Fitting an antibody to an LPD29 domain-containing protein

How does an antibody grip a surface that offers so little to hook onto? This site, on an LPD29 domain-containing protein from Cellulosimicrobium, consists largely of helices rich in alanine and valine, bordered by strands, loops and some charged groups. A binder must cover the nonpolar surface without leaving polar atoms stranded.

The target, possibly one domain of the full protein: MGAADQIVKVPAVEAARRLRAALRVAFPGQKFSVRTRRSTYGHGLSVRWAGGPTQTAVGAVASAFEGRRSDAMTDCSRPVTVTYAGARVRYLVTDIDVYRVDDEQGE

The starting antibody Fv, heavy and light: VH: QVQLQESGPGLVKPSETLSLTCAVSGYSISGGYFWGWIRQPPGKGLEWIGSILLIELTNYNPSLKSRVTISVDTSKNQFSLKLSSVTAADTAVYYCAGISGYIGAIDNWGQGTLVTVSS VL: QSVLTQPPSVSAAPGQKVTISCSGSSSNIGRYAVSWYQQLPGTAPKLLIYDNNKRPSGIPDRFSGSKSGTSATLGITGLQTGDEADYYCGTGGFFTEWVFGGGTKLEIK

Folding the sequences together gives this model.
């Protein structure tokens, strides 16, 4: 589309920086490890922490930084465009894995 | 404890900008809640408009995103909605909403305010 | 049409049980937790169920939720006349794509 020139592609390293900042705001005082990792179709992010918020809570924040979404029914993934500071953004992030180190199963 | 109250004009002319404010009491708007707007046309269902985490991260309903701005005023403990270029289809009850990260759902709703778009 | 599909209405007598379905896809219910909202006539919605099957404080245990695959279900047992309301399912990550069902009107006969 003509607006494709207006979509800012953001690399995984910068997406990780923004995710760390968002987590700092959402969960003051909680320490997180946010790392890039290689995936089949590019780069993903990995979020780890101990104690504090649940995986559901952290996942709700992290979902803002996914640049692609897999569909197991079609075995395909598709890009996702979001808004950041008034700009249309596509994060070059295939998936985000969130894991609370001492979490009990079933959350 | 968190209480939300919408305010703004109840009547807006077509092509103008709908502007609403939500006052947050009982909780700091900087305290890690997600803040959002939902609307409901008369006799119809709920439609998510968008949300904001503090002041930096917004996400909007794709069908509305070209016309929607959500912003936060931390000094007034308020957040706002602007919806530009309105038509009669934008007539609805508008709810502000608070979303706790721990709940992962809309756990605080304002009372709702009807906005009518009419000449 | 709503992205999430709910029956437009259900009805039952006081004391009975009812279920309300919510059908979606792998991109919504299949990925995110489901919540349910009750809207009594003339009022704002209120949260009944979050994280598929959890009740907030103050919601009686006769309200229940479940999720399987790309579908979710709200169950209400011991129906009371005060349960007459519209019920909405919702799901999403709040920063990617949040959607609601079209709503189900529960009538108590």
């Amino acid at each position: 589309m003509g607006a494709a020139d207006q979509i800012v592609k953001v690399p995984a390293v910068e997406a990780a920086r923004r995710l760390r900042a968002a987590l700092r705001v959402a969960f003051p005082g909680q320490k997180f490890s946010v790392r890039t990792r290689r995936s089949t179709y590019g780069h993903g992010l990995s979020v780890r922490w101990a104690g504090g918020p649940t995986q559901t809570a952290v996942g709700a924040v992290a979902s803002a930084f996914e640049g692609r979404r897999s569909d197991a029914m079609t075995d395909c993934s598709r890009p996702v465009t979001v808004t950041y500071a008034g700009a249309r953004v596509r994060y070059l992030v295939t998936d985000i894995d969130v894991y609370r180190v001492d979490d009990e199963q079933g959350e | 404890q968190v209480q939300l109250q919408e305010s703004g004009p109840g009547l807006v002319k077509p092509s103008e900008t709908l502007s609403l404010t939500c006052a947050v009491s009982g909780y700091s708007i900087s305290g890690g809640y997600f803040w959002g707007w939902i609307r409901q046309p008369p006799g119809k269902g709920l439609e998510w408009i968008g949300s904001i985490l503090l002041i930096e991260l917004t996400n909007y309903n794709p069908s509305l995103k070209s016309r929607v701005t959500i912003s936060v005023d931390t000094s007034k403990n308020q957040f706002s909605l602007k919806l530009s270029s309105v038509t009669a289809a934008d007539t609805a009850v508008y709810y502000c909403a608070g979303i706790s990260g721990y709940i992962g759902a809309i756990d605080n709703w304002g009372q709702g305010t009807l906005v009518t778009v009419s000449s | 049409q709503s992205v999430l599909t709910q029956p437009p209405s259900v009805s039952a007598a006081p004391g009975q049980k009812v279920t309300i379905s919510c059908s979606g896809s792998s991109s919504n219910i299949g990925r995110y937790a489901v919540s349910w909202y009750q809207q009594l006539p003339g009022t704002a919605p209120k949260l009944l169920i979050y994280d598929n099957n959890k009740r907030p404080s103050g919601i009686p245990d006769r309200f229940s939720g479940s999720k399987s695959g790309t579908s979710a279900t709200l169950g209400i047992t011991g129906l009371q006349t005060g349960d007459e309301a519209d019920y909405y399912c919702g799901t999403g990550g709040f920063f990617t794509e949040w959607v609601f069902g079209g709503g189900t009107k529960l009538e108590i006969k």

All structures here are modelled, and every effect on binding is a computational judgement of the predicted interface, not a measurement. Numbering runs sequentially along each chain. Antibody residues are marked heavy or light, and unmarked residues belong to the target. Each step is compared with the parent sequence, the best design up to that point.

Do heavy G101N, light R31Q and light Y32H help or hurt? Result: They hurt predicted binding. In the parent, heavy Gly101 in CDR-H3 grazes Ala57. In CDR-L1, light Arg31 forms a salt bridge with Glu66 while lying near the like-charged Arg69, and light Tyr32 brushes Ser63 and Arg69. The variant cannot be placed reliably, so its contacts offer no explanation.

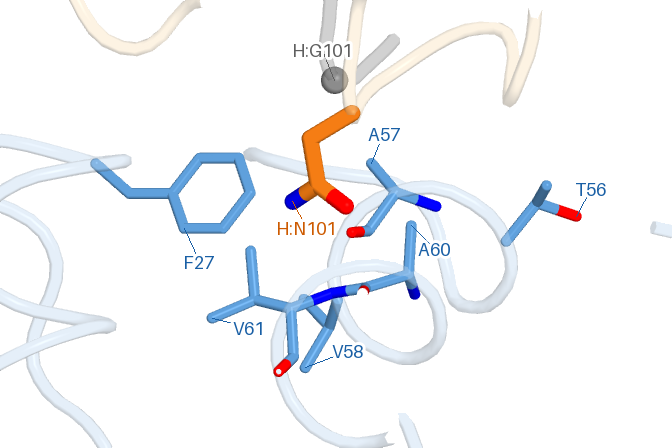
Heavy G101N overlaid on the parent's pose near Phe27, Ala57 and Val61, with the old side chain gray, the new one orange and target residues blue. Here and below, any dashes link polar atoms that lie close in one sampled model; some don't hold up in repeat predictions, and the text doesn't count them.

Do heavy L57M, light R31N and light K54E weaken binding? Result: Yes, they are predicted to. Heavy Leu57 in CDR-H2 rests against Phe65 and Tyr84, while light Lys54 has no lasting contact. The more flexible methionine may fit those rings less well, and asparagine cannot keep the salt bridge of light Arg31, but the variant's pose is too uncertain to tell.

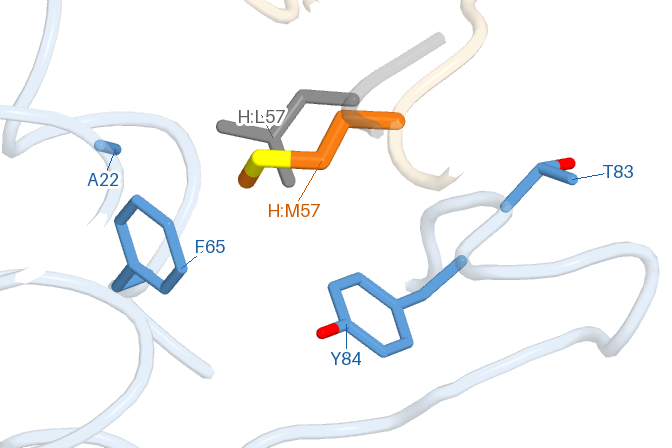
Heavy L57M beside Ala22, Phe65 and Tyr84.

Relative to the parent sequence, is the variant with heavy Y102Q and light F95Y a tighter or a looser binder? Result: Looser, as modelled. Heavy Tyr102 lies against Pro53, and light Phe95 in CDR-L3 against Ala64. Both substitutions make a nonpolar contact more polar, a plausible cost, though no dependable pose confirms it.

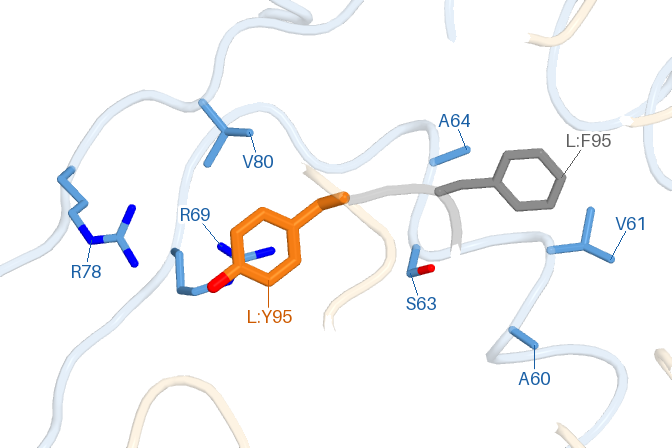
Light F95Y overlaid on the parent's pose near Ala60, Ser63, Ala64 and Arg69.

Do light G93D and light F95L bring about stronger binding? Result: No, predicted binding weakens sharply. Light Gly93 skims Ala60 and Ser63, and leucine replaces the ring that meets Ala64. An aspartate so close to the helix may lack both room and water, but the variant finds no convincing placement and neither substitution is isolated.

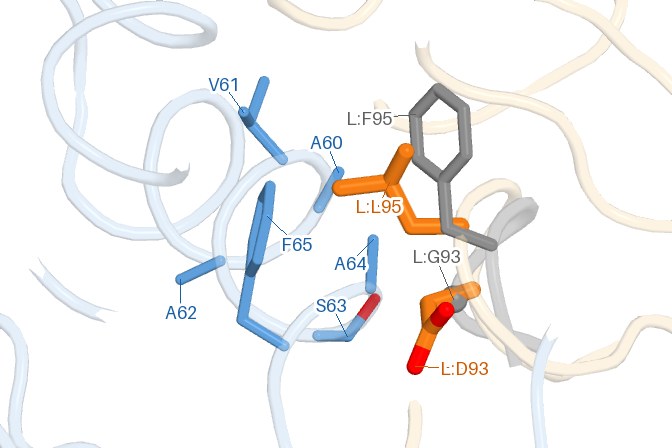
Light G93D and F95L overlaid on the parent's pose along Ala60, Ser63 and Ala64.

With heavy F34W and heavy T58A, is binding tightened or loosened? Result: Loosened, by the look of the prediction. Heavy Phe34 in CDR-H1 leans on Val61, and heavy Thr58 just reaches Thr83. Tryptophan may be too bulky here, although the variant's position on the target is unresolved.

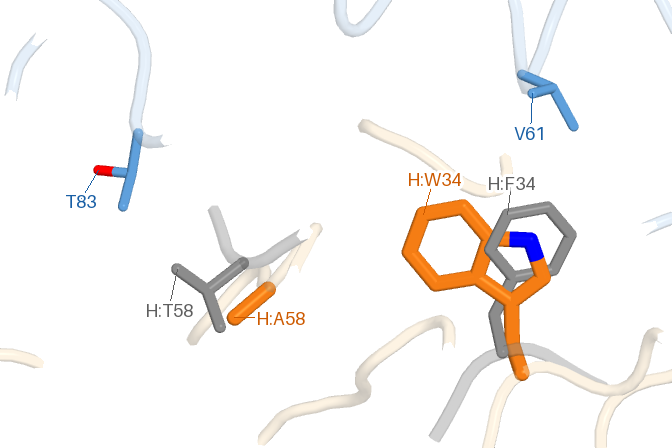
Heavy F34W and T58A with Val61 and Thr83.

For heavy G32E, heavy L53Y and light S27V, which way does binding move? Result: Steeply downward, in the model. Heavy Gly32 grazes Val25 and Ala26, heavy Leu53 sits against Ala22, and light Ser27 has no regular partner. Larger, more polar groups could crowd this nonpolar helix, but there is no trustworthy pose to check.

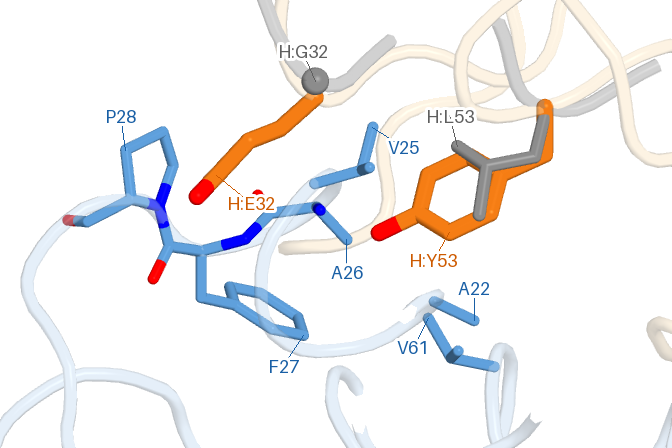
Heavy G32E and L53Y overlaid on the parent's pose near Ala22, Val25 and Ala26.

Do heavy L54Y and light D51T help or hurt? Result: They hurt, according to the prediction. Heavy Leu54 covers Val25, while light Asp51 in CDR-L2 only brushes Thr56. A rigid ring may suit the valine less well than leucine does, though the new contacts are again unknown.

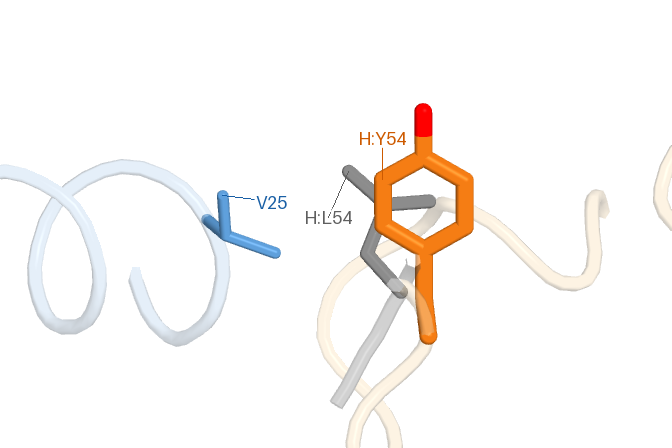
Heavy L54Y next to Val25.

Do light G93A and light F94I weaken binding? Result: No, they are predicted to strengthen it. Light Ala93 skims Ala60 and Ser63 just as glycine did, and light residue 94 has no consistent contact before or after. The contacts do not explain the gain, though alanine may stiffen the loop without the bulk or charge of aspartate. Both substitutions enter the parent sequence.

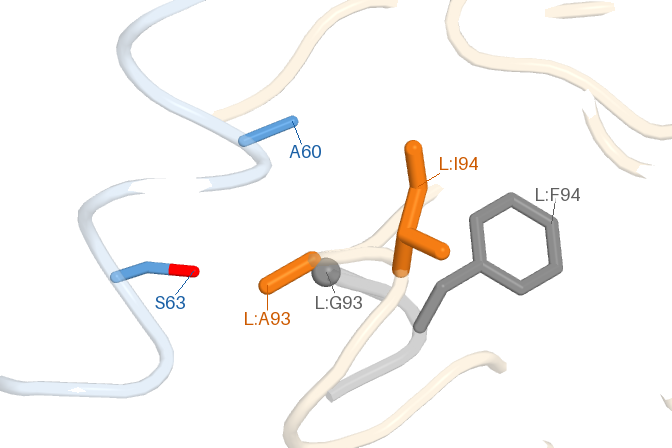
Light G93A and F94I near Ala60 and Ser63.

Is the variant with heavy E56L, T58A and G101A a tighter or a looser binder than its parent? Result: Tighter, as modelled. Heavy Glu56 touches and hydrogen-bonds to Tyr84. Leucine gives up that bond but lies against Ala21, Val25 and Tyr84, keeping the backbone hydrogen bond with Ala85. Heavy Ala101 turns glancing contacts with Ala26 and Phe27 into firm ones, and heavy Leu57 settles against Tyr84. Heavy residue 58, however, loses its backbone hydrogen bond with Thr83.

Better nonpolar coverage probably outweighs the lost bonds, although no single substitution can be credited. All three are carried forward.

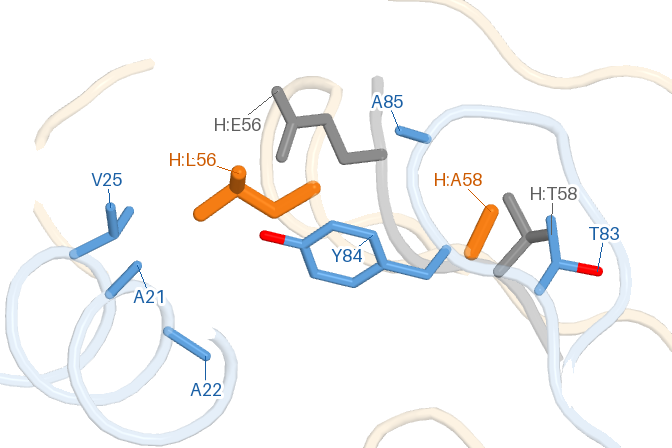
Heavy E56L and T58A among Ala21, Val25, Thr83, Tyr84 and Ala85.

Do heavy N59D and light I94F bring about stronger binding? Result: Yes, stronger binding is predicted. Heavy residue 59 has no stable contact in either form. Light Ile94 only grazes Ala60, whereas the restored phenylalanine spreads over Thr56, Ala57 and Ala60, as a flat ring can over short side chains.

The pose also shifts. Heavy Gly32 gains a backbone hydrogen bond with Val25, and heavy Ile55 gains one with Ala85, nestling against it. Heavy Phe34 leaves Ala26, heavy Leu57 leaves Tyr84, and light Arg31 loses its salt bridge with Glu66. The gain may belong to this whole rearrangement. Both substitutions are kept.

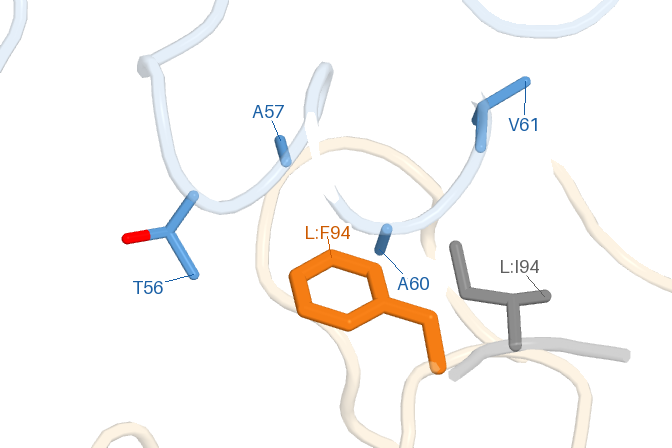
Light I94F with Thr56, Ala57, Ala60 and Val61.

With light F95L and light E97D, is binding tightened or loosened? Result: Loosened, the model suggests. Leucine keeps the Ala64 contact, and aspartate pairs with Arg78 as well as the original partner, Arg69. Light Arg31 regains Glu66 but also nears Arg69. Meanwhile heavy Ile55 loses its side-on contact with Ala85, heavy Leu56 leaves Ala22, and light Phe94 leaves Thr56. The added salt bridges apparently do not repay the poorer fit.

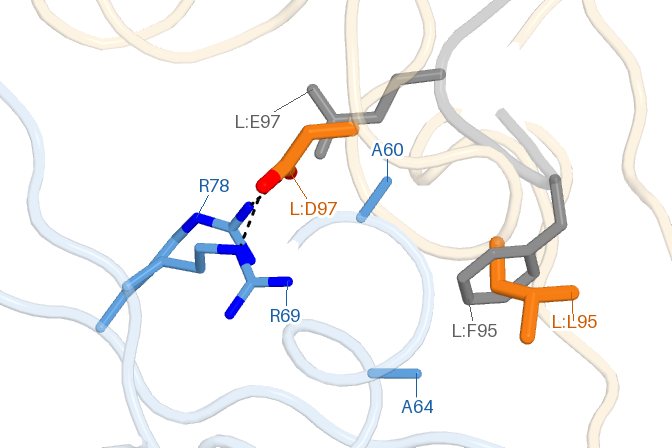
Light F95L and E97D near Ala64, Arg69 and Arg78.

For heavy I103L and light F95L, which way does binding move? Result: Downward, as computed. Heavy residue 103 stays clear of the target, and light Leu95 still meets Ala64. Heavy Leu56 and heavy Lys65 gain hydrogen bonds to the backbone of Ala85 and Thr81 respectively, and light Arg31 regains Glu66. But heavy Gly32 loses its bond with Val25, while heavy Ile55 and heavy Leu56 again ease away from Ala85 and Ala22. The cost seems to arise away from the substituted positions.

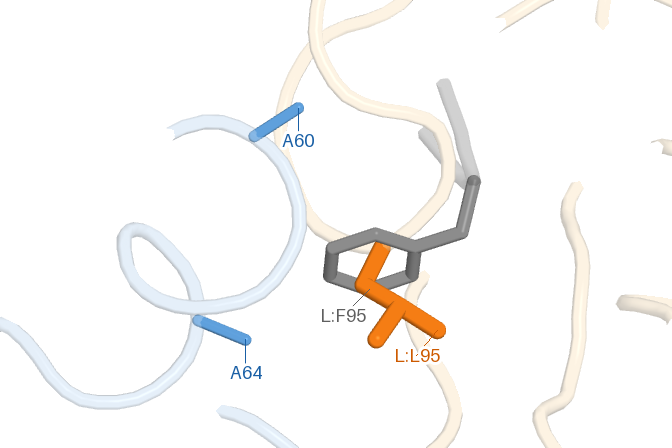
Light F95L beside Ala60 and Ala64.

Do heavy Y102K and light K54R help or hurt? Result: Neither, as far as the prediction shows. Heavy Tyr102 lies against Phe27 and Pro53, whereas lysine only brushes Phe27 and Ala57. Heavy Leu56 also loses Tyr84, and light residue 54 remains out of contact. The contacts do not explain why these losses are tolerated. The parent sequence stays.

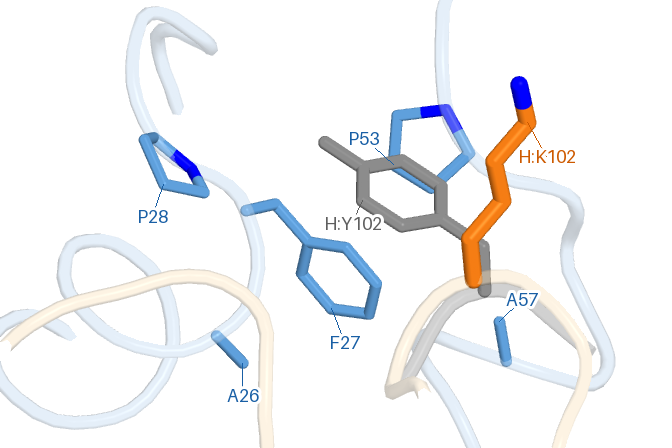
Heavy Y102K near Phe27, Pro53 and Ala57.

Do heavy A58Y and heavy Y102T weaken binding? Result: Yes, in the model they do. Heavy Ala58 by now touches Thr83 and shares a backbone hydrogen bond with it. Tyrosine contacts Thr83 and Gly86 but drops that bond. Heavy Thr102 gives up Pro53 and merely grazes Phe27 and Ala57.

Heavy Leu56 gains a backbone bond with Ala85, and heavy Leu57 reaches Ala22 and Tyr84, but the same nonpolar contacts vanish as with light F95L and E97D. Since lysine loses similar contacts at heavy 102 with no net penalty, disturbance of CDR-H2 is a plausible cause.

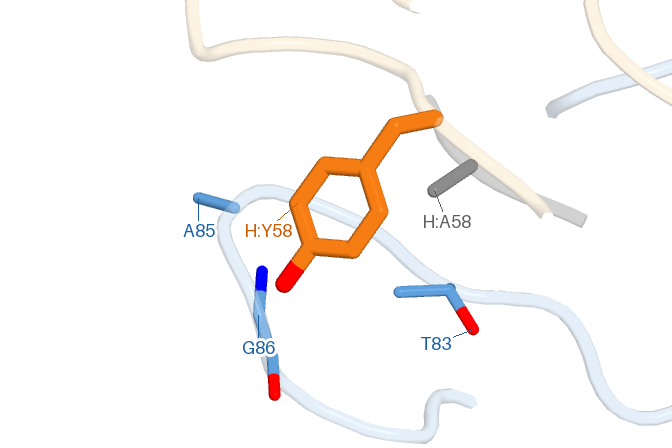
Heavy A58Y beside Thr83, Ala85 and Gly86.

Relative to the parent sequence, is the variant with heavy F34G, light F95L and light E97D a tighter or a looser binder? Result: Tighter, as predicted. Heavy Phe34 by now only brushes Val61, and glycine makes no lasting contact. Light Leu95 lets go of Ala64, while light Asp97 keeps the Arg69 salt bridge. Heavy Leu57 and heavy Asp59 settle against Val82, and heavy Lys65 bonds to the Thr81 backbone. Heavy Gly32 loses its bond with Val25, heavy Leu53 leaves Ala26, and heavy Leu56 leaves Ala22.

The same light substitutions lower predicted binding on their own, so heavy F34G makes the difference in this background. Removing the ring may let the heavy chain sit closer to the strand. All three are kept.

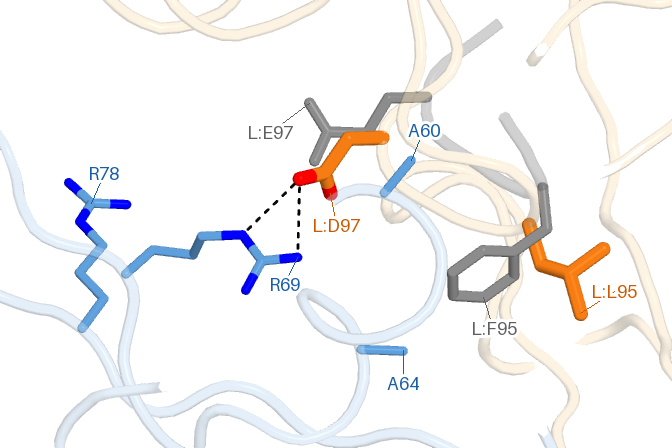
Light F95L and E97D near Ala60, Ala64, Arg69 and Arg78.

This design is the best overall, with a confidently modelled interface and far stronger predicted binding than the start. It carries heavy F34G, E56L, T58A, N59D and G101A, and light G93A, F95L and E97D.

Its sequence: VH: QVQLQESGPGLVKPSETLSLTCAVSGYSISGGYGWGWIRQPPGKGLEWIGSILLILLADYNPSLKSRVTISVDTSKNQFSLKLSSVTAADTAVYYCAGISAYIGAIDNWGQGTLVTVSS VL: QSVLTQPPSVSAAPGQKVTISCSGSSSNIGRYAVSWYQQLPGTAPKLLIYDNNKRPSGIPDRFSGSKSGTSATLGITGLQTGDEADYYCGTGAFLTDWVFGGGTKLEIK

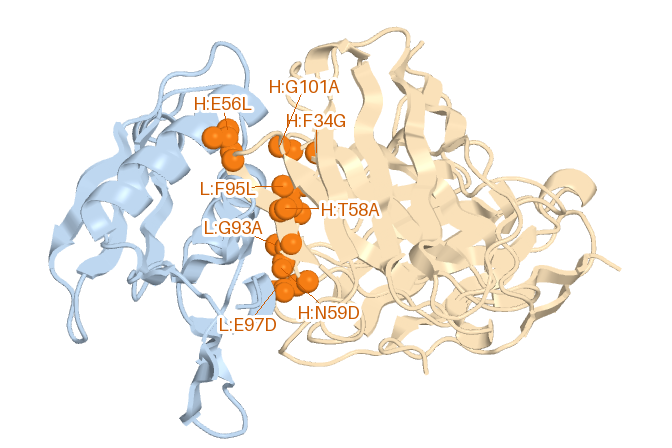
The final complex, with the target pale blue, the antibody pale orange and side chains that differ from the start as orange spheres.

What does this target want from a binder? The predictions favor an aliphatic CDR-H2, with leucines at heavy 53, 54 and 56 covering Ala21, Ala22 and Val25, and heavy Leu57 meeting Ala64 and Val82. Heavy Ile55 and heavy Ala58 pair their backbones with Ala85 and Thr83. Alanine suits the close approaches of heavy 101 to Ala26 and Phe27, and of light 93 to Ala60. A ring at light 94 spans Ala26, Ala60 and Val61, while heavy Tyr102 covers Phe27 and Pro53 but appears replaceable. Arg69 is met by an acid at light 97 and a hydrogen bond from light Tyr32.

The predictions lean against bulk at heavy 34, tyrosine at heavy 53, 54 or 58, larger polar groups at heavy 32, heavy 101 or light 93, and salt bridges gained at the expense of nonpolar fit. Because substitutions are tried in groups, these preferences are inferences and may depend on the surrounding sequence.